# An antibody Fv against an AraC-type domain from Myxococcales

This site asks a binder to satisfy opposite charges and cover hydrocarbon at the same time. Arginines lie among acidic residues, with small nonpolar patches nearby, and a charge buried without a partner pays for the water it loses. The target is an AraC-type arabinose-binding/dimerisation domain-containing protein from Myxococcales, possibly just one domain of it.

Target sequence: MTMEIAVLHRAACATVVDYRCRARPGDPAVEERHRDLSLSYVRRGSFGYRSRGAAHELVAGATLVGHAGEAYRCTHDHHGGGDECLSFQFSADALEALGAAPRPWPA

Starting Fv: VH: EVQLVESGGGLVQPGGSLRLSCAASGFTISLYGMTWVRQAPGKGLEWIGYIGSYLGRAYYASWAKSRSTISRDTSKNTVYLQMGSLRAEDMAVYYCARELYGNYYELDAWGQGTTVTVSS VL: AIRMTQSPSSFSASTGDRVTITCQASESVYVYLSWYQQKPGKAPKLLIYYASILQSGVPSRFSGSGSGTDFTLTISSLQPEDFATYYCAQDYNYYSRARVFGGGTKVEIK

Folding the sequences together gives this model.
């Protein structure tokens, strides 16, 4: 799997990252796991996303919440290849500092 | 230019303590996780702990937790390591390093290290 | 705690050789694995993170691969400046997991 990662902006509570994936149809899906809470937006392209037994097709305009420790797979079998995502990656200690009242992140 | 400079090393006696400083320049430590790693003579790298970028909370390896304190002074752009109850196995070069924040806890900048010698 | 095992612990090689170093985790670290280079008397230098992504300024002869428990660092054509010790490190720091380095692999001049 080929992935390019660029940090676009850094703040104490979060890092804004540009993910560019050049996976092709037929590339093997690899199980991955979110390390931190993240909110990602698909800017271009598309990919399959599987987590907790559910499968989703994420296209440009889709939003994905990655929960720390959650396993997932990205698949590319039904897609033209490649995607670009803008991701907000939160640190382990950032949620308390954001004054996060106990409310869930939207899915 | 990103630089990290450790200081405070030297000779200590068993049962004593170390107080190390890591002065950062070229970046603001409150935007990065900061990590301490040590290396005993002829041995590999050993993670000690880190301090988070936003709240400044410190996290430690299980072996270090009971006798170590990692702290920072953002006004001096400096990170500190205090470790007590020193033993011969604590003889090492002590490095500080900068973490990539978010999904990347990689150590992309390191200091030159400061040597702590524990008399036998 | 996750243990990281590197192989081999050392070996001799010549300039121009293709060199492969392996790292095995005792449980899955997914893609959260970094590689570092250290020369004697110097601090480690980050080469690769996220298992396969080259750090800026690192020559393209270095590459990383793997996921889960088995990882490989490859130097496609060894250069004189590549004689050093190489460390893997798991970067999966979820819920207070300790960060762990591999034991290192020393690449020596034959």
């Amino acid at each position: 799997m080929t992935m390019e990662i660029a940090v676009l902006h850094r703040a104490a509570c979060a890092t804004v990252v540009d993910y560019r994936c050049r996976a092709r149809p037929g590339d093997p899906a690899v199980e991955e796991r979110h390390r931190d809470l993240s909110l990602s937006y698909v800017r271009r392209g598309s990919f399959g996303y599987r987590s907790r037994g559910a499968a989703h097709e994420l296209v440009a305009g889709a939003t994905l919440v990655g929960h720390a420790g959650e396993a997932y797979r990205c698949t590319h079998d039904h897609h033209g290849g490649g995607d670009e995502c803008l991701s907000f990656q939160f640190s382990a200690d950032a949620l308390e500092a954001l004054g996060a009242a106990p409310r869930p992140w939207p899915a | 230019e990103v630089q990290l400079v450790e200081s405070g090393g030297g000779l200590v006696q068993p049962g004593g303590s170390l107080r190390l400083s890591c002065a950062a320049s070229g970046f603001t430590i409150s935007l990065y996780g900061m990590t301490w790693v040590r290396q005993a003579p002829g041995k590999g790298l050993e993670w000690i702990g880190y301090i988070g970028s936003y709240l400044g909370r410190a996290y430690y390896a299980s072996w270090a937790k009971s006798r170590s304190t990692i702290s920072r002074d953002t006004s001096k752009n400096t990170v500190y390591l205090q470790m007590g109850s020193l033993r011969a196995e604590d003889m090492a070069v002590y490095y500080c390093a900068r973490e990539l924040y978010g999904n990347y806890y990689e150590l992309d900048a390191w200091g030159q290290g400061t040597t702590v010698t524990v008399s036998s | 705690a996750i243990r990281m095992t590197q192989s081999p612990s050392s070996f001799s090689a010549s300039t121009g050789d293709r060199v492969t170093i392996t790292c095995q985790a005792s449980e899955s670290v997914y893609v959260y694995l970094s590689w570092y280079q250290q020369k004697p008397g110097k601090a480690p230098k980050l080469l690769i993170y996220y298992a396969s992504i080259l750090q800026s300024g690192v020559p393209s002869r270095f590459s990383g691969s793997g996921s889960g428990t088995d990882f490989t660092l490859t130097i496609s054509s060894l250069q004189p400046e590549d004689f050093a010790t190489y460390y893997c490190a798991q970067d999966y720091n979820y819920y207070s997991r300790a960060r762990v380095f591999g034991g290192g692999t020393k690449v020596e001049i034959k």

Every structure and outcome here comes from computational prediction, with no assay behind it. H: and L: mark the binder's heavy and light chains, target residues have no prefix, and numbering is sequential along each chain. Each trial is built on and compared with the baseline, the best design so far.

## CDR-H1, CDR-H2 and the R10 and D93 surfaces

In trial 1, H:Y32→R + L:S52→D is predicted to weaken binding. In the baseline, H:Y32 lies against R10 and L:S52 just grazes M1. The variant has no reliable pose, so its contacts cannot be read. Putting an arginine beside R10 could be repulsive, but the mutations are not tested separately. Neither is kept.

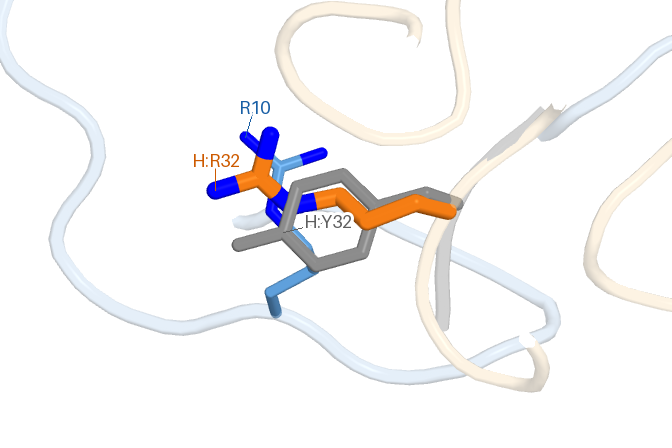
H:Y32→R near R10, with the variant overlaid on the earlier pose, the old side chain gray, the new one orange and target residues blue. Each close-up shows one of several predicted models, with close polar atoms joined by dashes; the description keeps to bonds found in a majority of the models.

Trial 2 makes H:Y54→A + H:L55→T, and predicted binding improves. H:Y54 covers A12, C13 and A97, whereas the alanine sits against D93 and hydrogen-bonds to it through the backbone. The threonine retains the leucine's backbone bond to D93 and its packing on D93 and A97, while adding a side-chain bond to D93 and contact with E96. The backbone of H:S53 also engages D93. Smaller side chains plausibly let the loop gather its donors around this helical carboxylate. The pair enters the baseline.

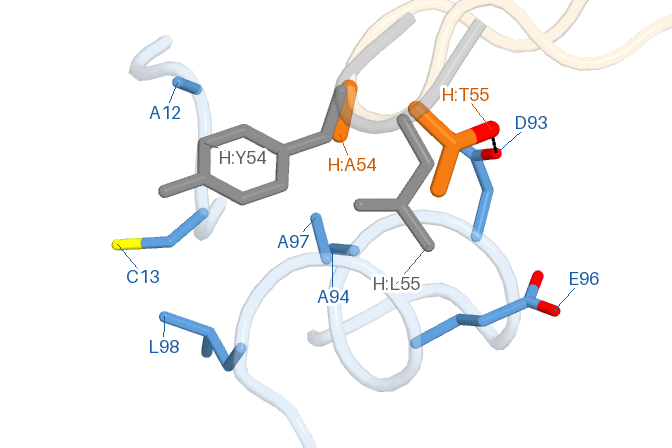
H:Y54→A + H:L55→T, with A12, C13 and the region from D93 to L98.

With H:Y59→K in trial 3, modelled engagement intensifies greatly. The tyrosine hydrogen-bonds to E96, yet the lysine has no persistent target contact. Elsewhere, H:S53 bonds to the A12 backbone, H:A54 reaches C13 and H:N103 bonds to the D36 backbone, while the H:E106 salt bridge to R35 disappears. A positive charge may suit the neighborhood of D93 and E96, though the contacts do not clearly explain so large a gain. The lysine is carried forward.

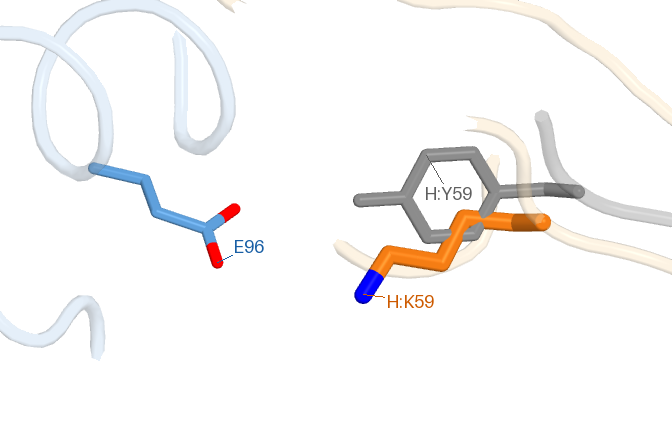
H:Y59→K and target residue E96.

## The CDR-H3 and light-chain loops around R33 and R35

Trial 4 combines H:L100→D + H:Y101→L + L:Y92→Q + L:Y94→I, which would be expected to compromise binding. The aspartate replaces a backbone bond to R10 with a salt bridge, and the leucine leaves I5 and V7 for T15, V17 and Q89. L:Q92 only brushes R33, where the tyrosine rests on both R33 and W105. L:I94 keeps R35 and A68 but loses A92, W105 and a bond to the R103 backbone. The lost aromatic surface may outweigh the new ion pair, and the baseline stands.

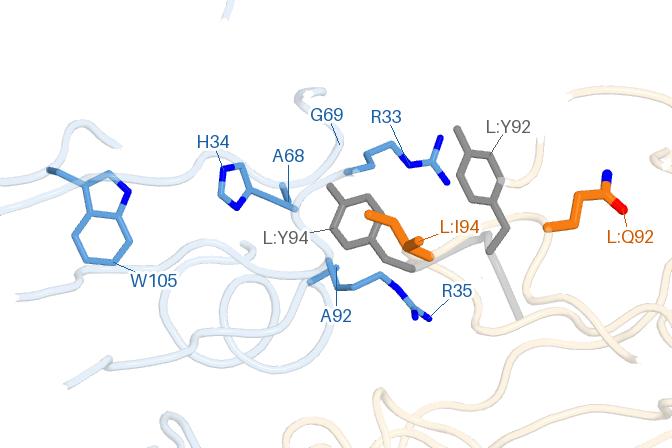
L:Y94→I + L:Y92→Q, with R33, R35, A68, A92 and W105 among the target residues.

The L:Y30→F variant of trial 5 shows essentially unchanged predicted binding. Either ring lies across E31, E32 and R33, so the hydroxyl appears dispensable, although L:Y32 loses its packing on R33. The baseline keeps its tyrosine.

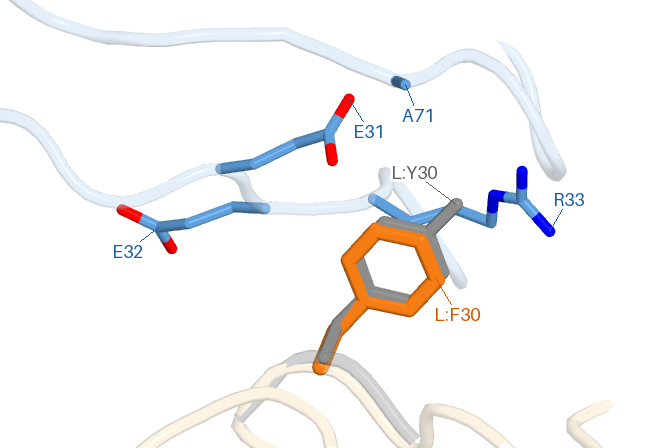
L:Y30→F beside E31, E32 and R33.

In trial 6, L:N93→F sharply weakens predicted binding. The asparagine makes only glancing contact with W105, and the phenylalanine finds no stable partner. H:N103 loses its bond to the D36 backbone, while the H:E106 salt bridge to R35 returns. A bulky ring may disturb CDR-L3, but the local contacts hardly account for the size of the loss. It is discarded.

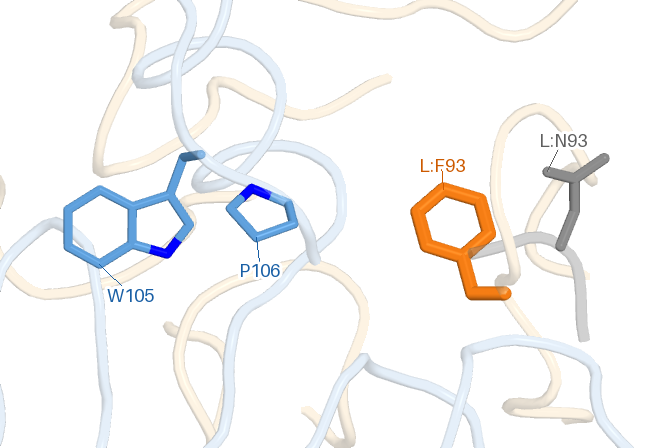
L:N93→F with W105 and P106.

## The heavy-chain loops and CDR-L3 around D93 and Q89

After H:Y50→F in trial 7, computed binding is about the same. The tyrosine is at the very edge of contact with D93, and the phenylalanine makes no lasting contact. The hydroxyl seems to contribute little, and the baseline is retained.

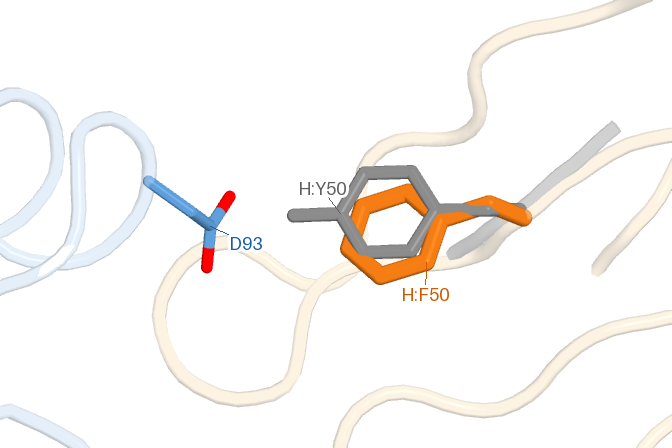
H:Y50→F and target residue D93.

Trial 8 introduces H:L31→I + H:Y101→M + H:G102→A + L:Y92→G, and modelled engagement fades. H:I31 holds A11 but lets go of R10. The methionine covers I5 and V7 as the tyrosine does, and the alanine presses on Q89, which the glycine only skims. L:G92 gains a backbone bond to R35 but has no ring for R33 and W105. As in trial 4, losing L:Y92 is a plausible cause without being isolated. The set is dropped.

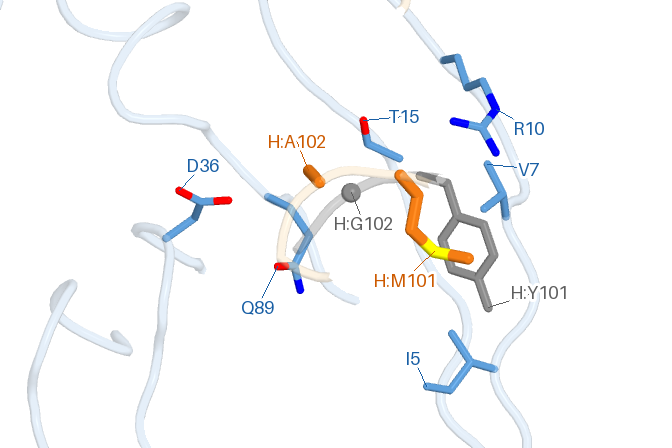
H:Y101→M + H:G102→A amid I5, V7, R10, T15, D36 and Q89.

If L:Y30→F + L:Y95→P is made, as in trial 9, binding is predicted to suffer. L:F30 preserves the contacts with E31, E32 and R33, while position L:95 shifts from P102 to P104. Because L:Y30→F alone is neutral, suspicion falls on the proline, which removes a ring and constrains the backbone. A new salt bridge from H:K59 to E96 does not rescue the variant, and it is not kept.

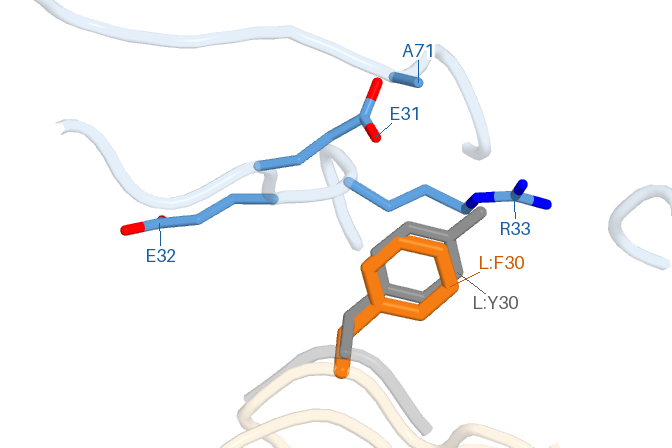
L:Y30→F with E31, E32, R33 and A71.

The H:T55→I variant of trial 10 shows much weaker predicted binding. Isoleucine still touches E96 and A97 and keeps the backbone bond to D93, but loses the side-chain bond and packing there. H:S53 also releases D93. Both side chains are β-branched, so the result suggests that this carboxylate favors a small hydroxyl-bearing partner over more hydrocarbon, consistent with trial 2. Threonine stays.

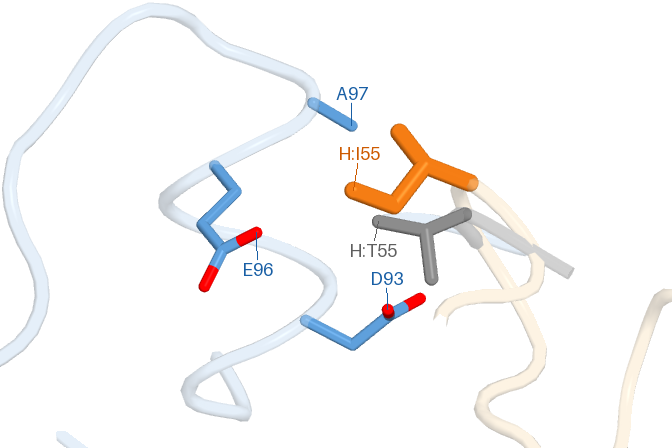
H:T55→I against D93, E96 and A97.

## CDR-H3 at D36 and the surrounding loops

In trial 11, H:N103→S weakens binding in the model. The backbone bonds to R35 and Q89 survive, but serine neither contacts D36 nor bonds to its backbone as asparagine does. L:Y92 also comes off R33. Serine is probably too short to stand in for the amide, so asparagine remains.

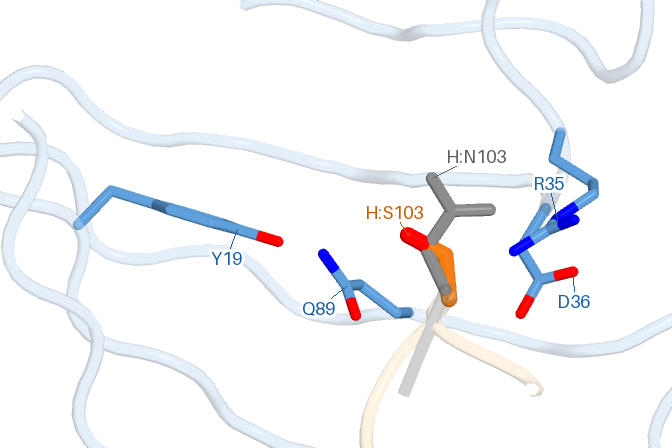
H:N103→S with Y19, R35, D36 and Q89.

Trial 12 applies H:S30→D + H:Y101→L + H:N103→D + L:Y92→P, and predicted binding falls steeply. Position H:30 loses its faint contact with A12, and the leucine abandons I5 and V7 to graze R10 and T15. The proline trades packing on R33 and W105 for a backbone bond to R35. H:D103 retains none of the asparagine's contacts, plausibly because a carboxylate lacks the amide's donor and repels D36. Blame cannot be apportioned, and all are discarded.

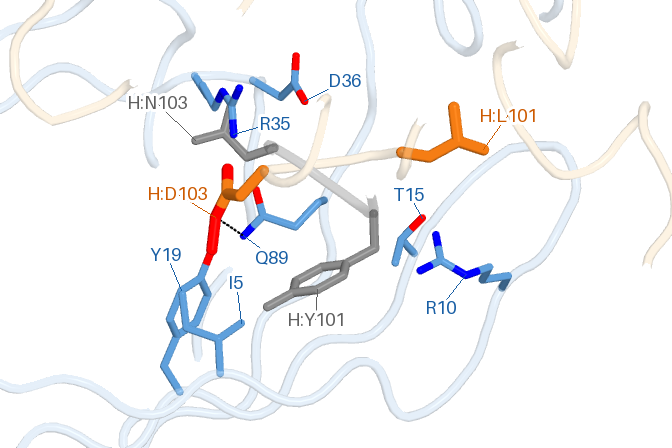
H:N103→D + H:Y101→L, with I5, R10, R35, D36 and Q89 among the target residues.

With H:Y101→G + L:Y30→F in trial 13, modelled engagement holds roughly steady. Glycine gives up I5 and V7 and only approaches R10, while L:F30 packs as the tyrosine does. L:I53 now reaches I5 and H:N103 gains a bond to R35, perhaps compensating. The H:Y101 ring thus looks expendable, which argues against its loss alone explaining trials 4, 8 and 12. The baseline does not change.

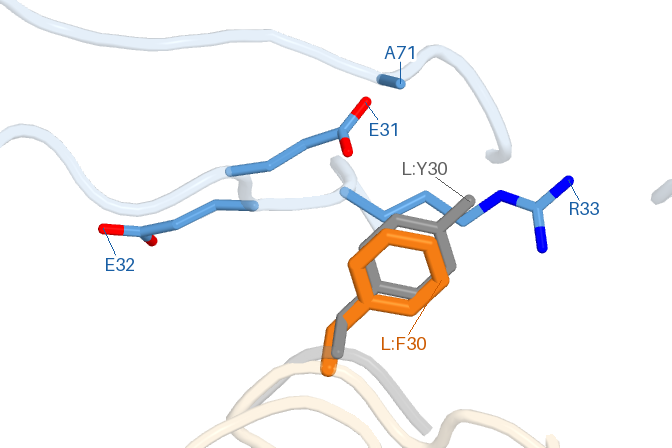
L:Y30→F alongside E31, E32 and R33.

Trial 14 makes H:L31→N + H:S53→A + H:T55→I + H:Y101→E, which would be expected to compromise binding severely. H:N31 leaves R10 and A11 and just brushes A12. H:A53 loses the serine's bond to the A12 backbone, H:I55 loses D93 altogether, and H:E101 moves from I5 and V7 to R10. The pose shifts, and H:N103 gives up hydrogen bonds with R35 and D36. H:T55→I is already very costly alone, so the other mutations cannot be judged. None is kept.

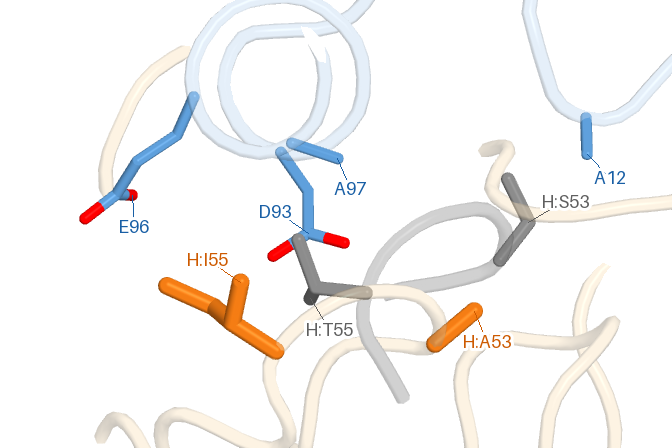
H:T55→I + H:S53→A with A12, D93, E96 and A97.

The trial 15 variant, H:Y101→G + H:E106→D + L:V29→I + L:Y30→F, shows improved predicted binding. The glycine skims V7 and R10 in place of packing on I5 and V7, and L:F30 still covers E31, E32 and R33. Neither H:106 nor L:29 contacts the target steadily, before or after. Yet these positions are all that distinguish this variant from trial 13, so one or both probably act indirectly, perhaps by adjusting loop shape. L:Y92 gains a backbone bond to R35, alongside the gains at H:N103 and L:I53 seen in that trial. The whole set is adopted.

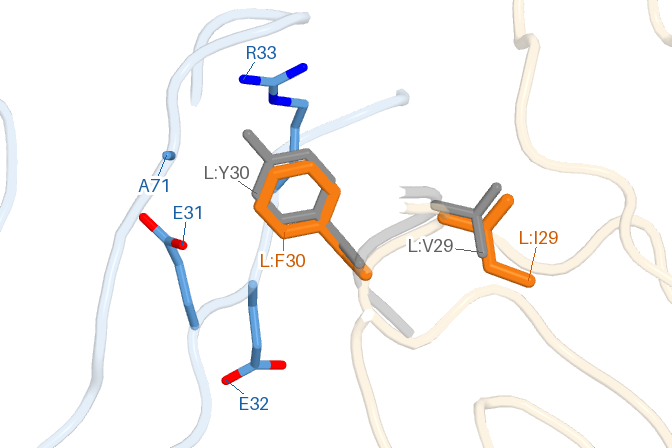
L:Y30→F + L:V29→I with E31, E32, R33 and A71.

## The complex as a whole

The best design is that of trial 15, carrying H:Y54→A + H:L55→T + H:Y59→K + H:Y101→G + H:E106→D + L:V29→I + L:Y30→F. Its interface is confidently modelled, and it is predicted to bind far better than the starting Fv.

Final Fv: VH: EVQLVESGGGLVQPGGSLRLSCAASGFTISLYGMTWVRQAPGKGLEWIGYIGSATGRAKYASWAKSRSTISRDTSKNTVYLQMGSLRAEDMAVYYCARELGGNYYDLDAWGQGTTVTVSS VL: AIRMTQSPSSFSASTGDRVTITCQASESIFVYLSWYQQKPGKAPKLLIYYASILQSGVPSRFSGSGSGTDFTLTISSLQPEDFATYYCAQDYNYYSRARVFGGGTKVEIK

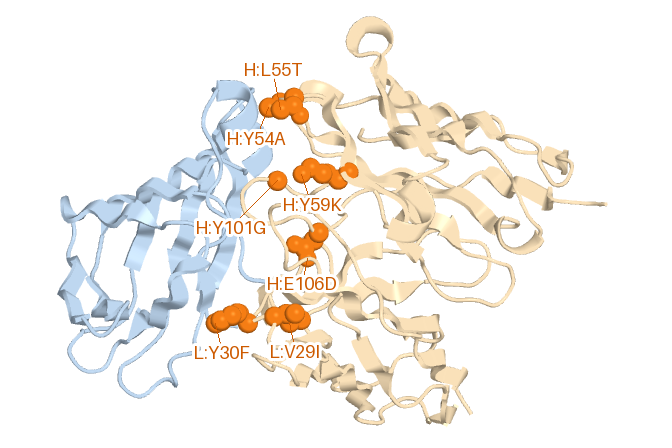
The final complex, with the target pale blue, the binder pale orange and side chains that differ from the start as orange spheres.

The predictions favor a compact CDR-H2 that offers D93 backbone bonds from H:53 to H:55 and a threonine hydroxyl at H:55. They also favor lysine over tyrosine at H:59, even without a persistent contact. At H:103 they prefer asparagine, whose backbone and neutral amide together engage R35, D36 and Q89.

Around these polar anchors, the favored design lays rings against the target: H:Y32 on R10, H:Y104 on I5 and Y19, H:Y105 on R35 and D36, and L:Y92 and L:Y94 across R33, R35 and W105. L:D91 pairs with R35. Either tyrosine or phenylalanine serves at L:30, and H:101 can do without a side chain.

The clearest things to avoid are isoleucine at H:55, serine at H:103 and phenylalanine at L:93. With less certainty, since they appear only in combinations, the predictions also disfavor arginine at H:32, aspartate at H:103 and removal of the CDR-L3 tyrosines at L:92, L:94 and L:95.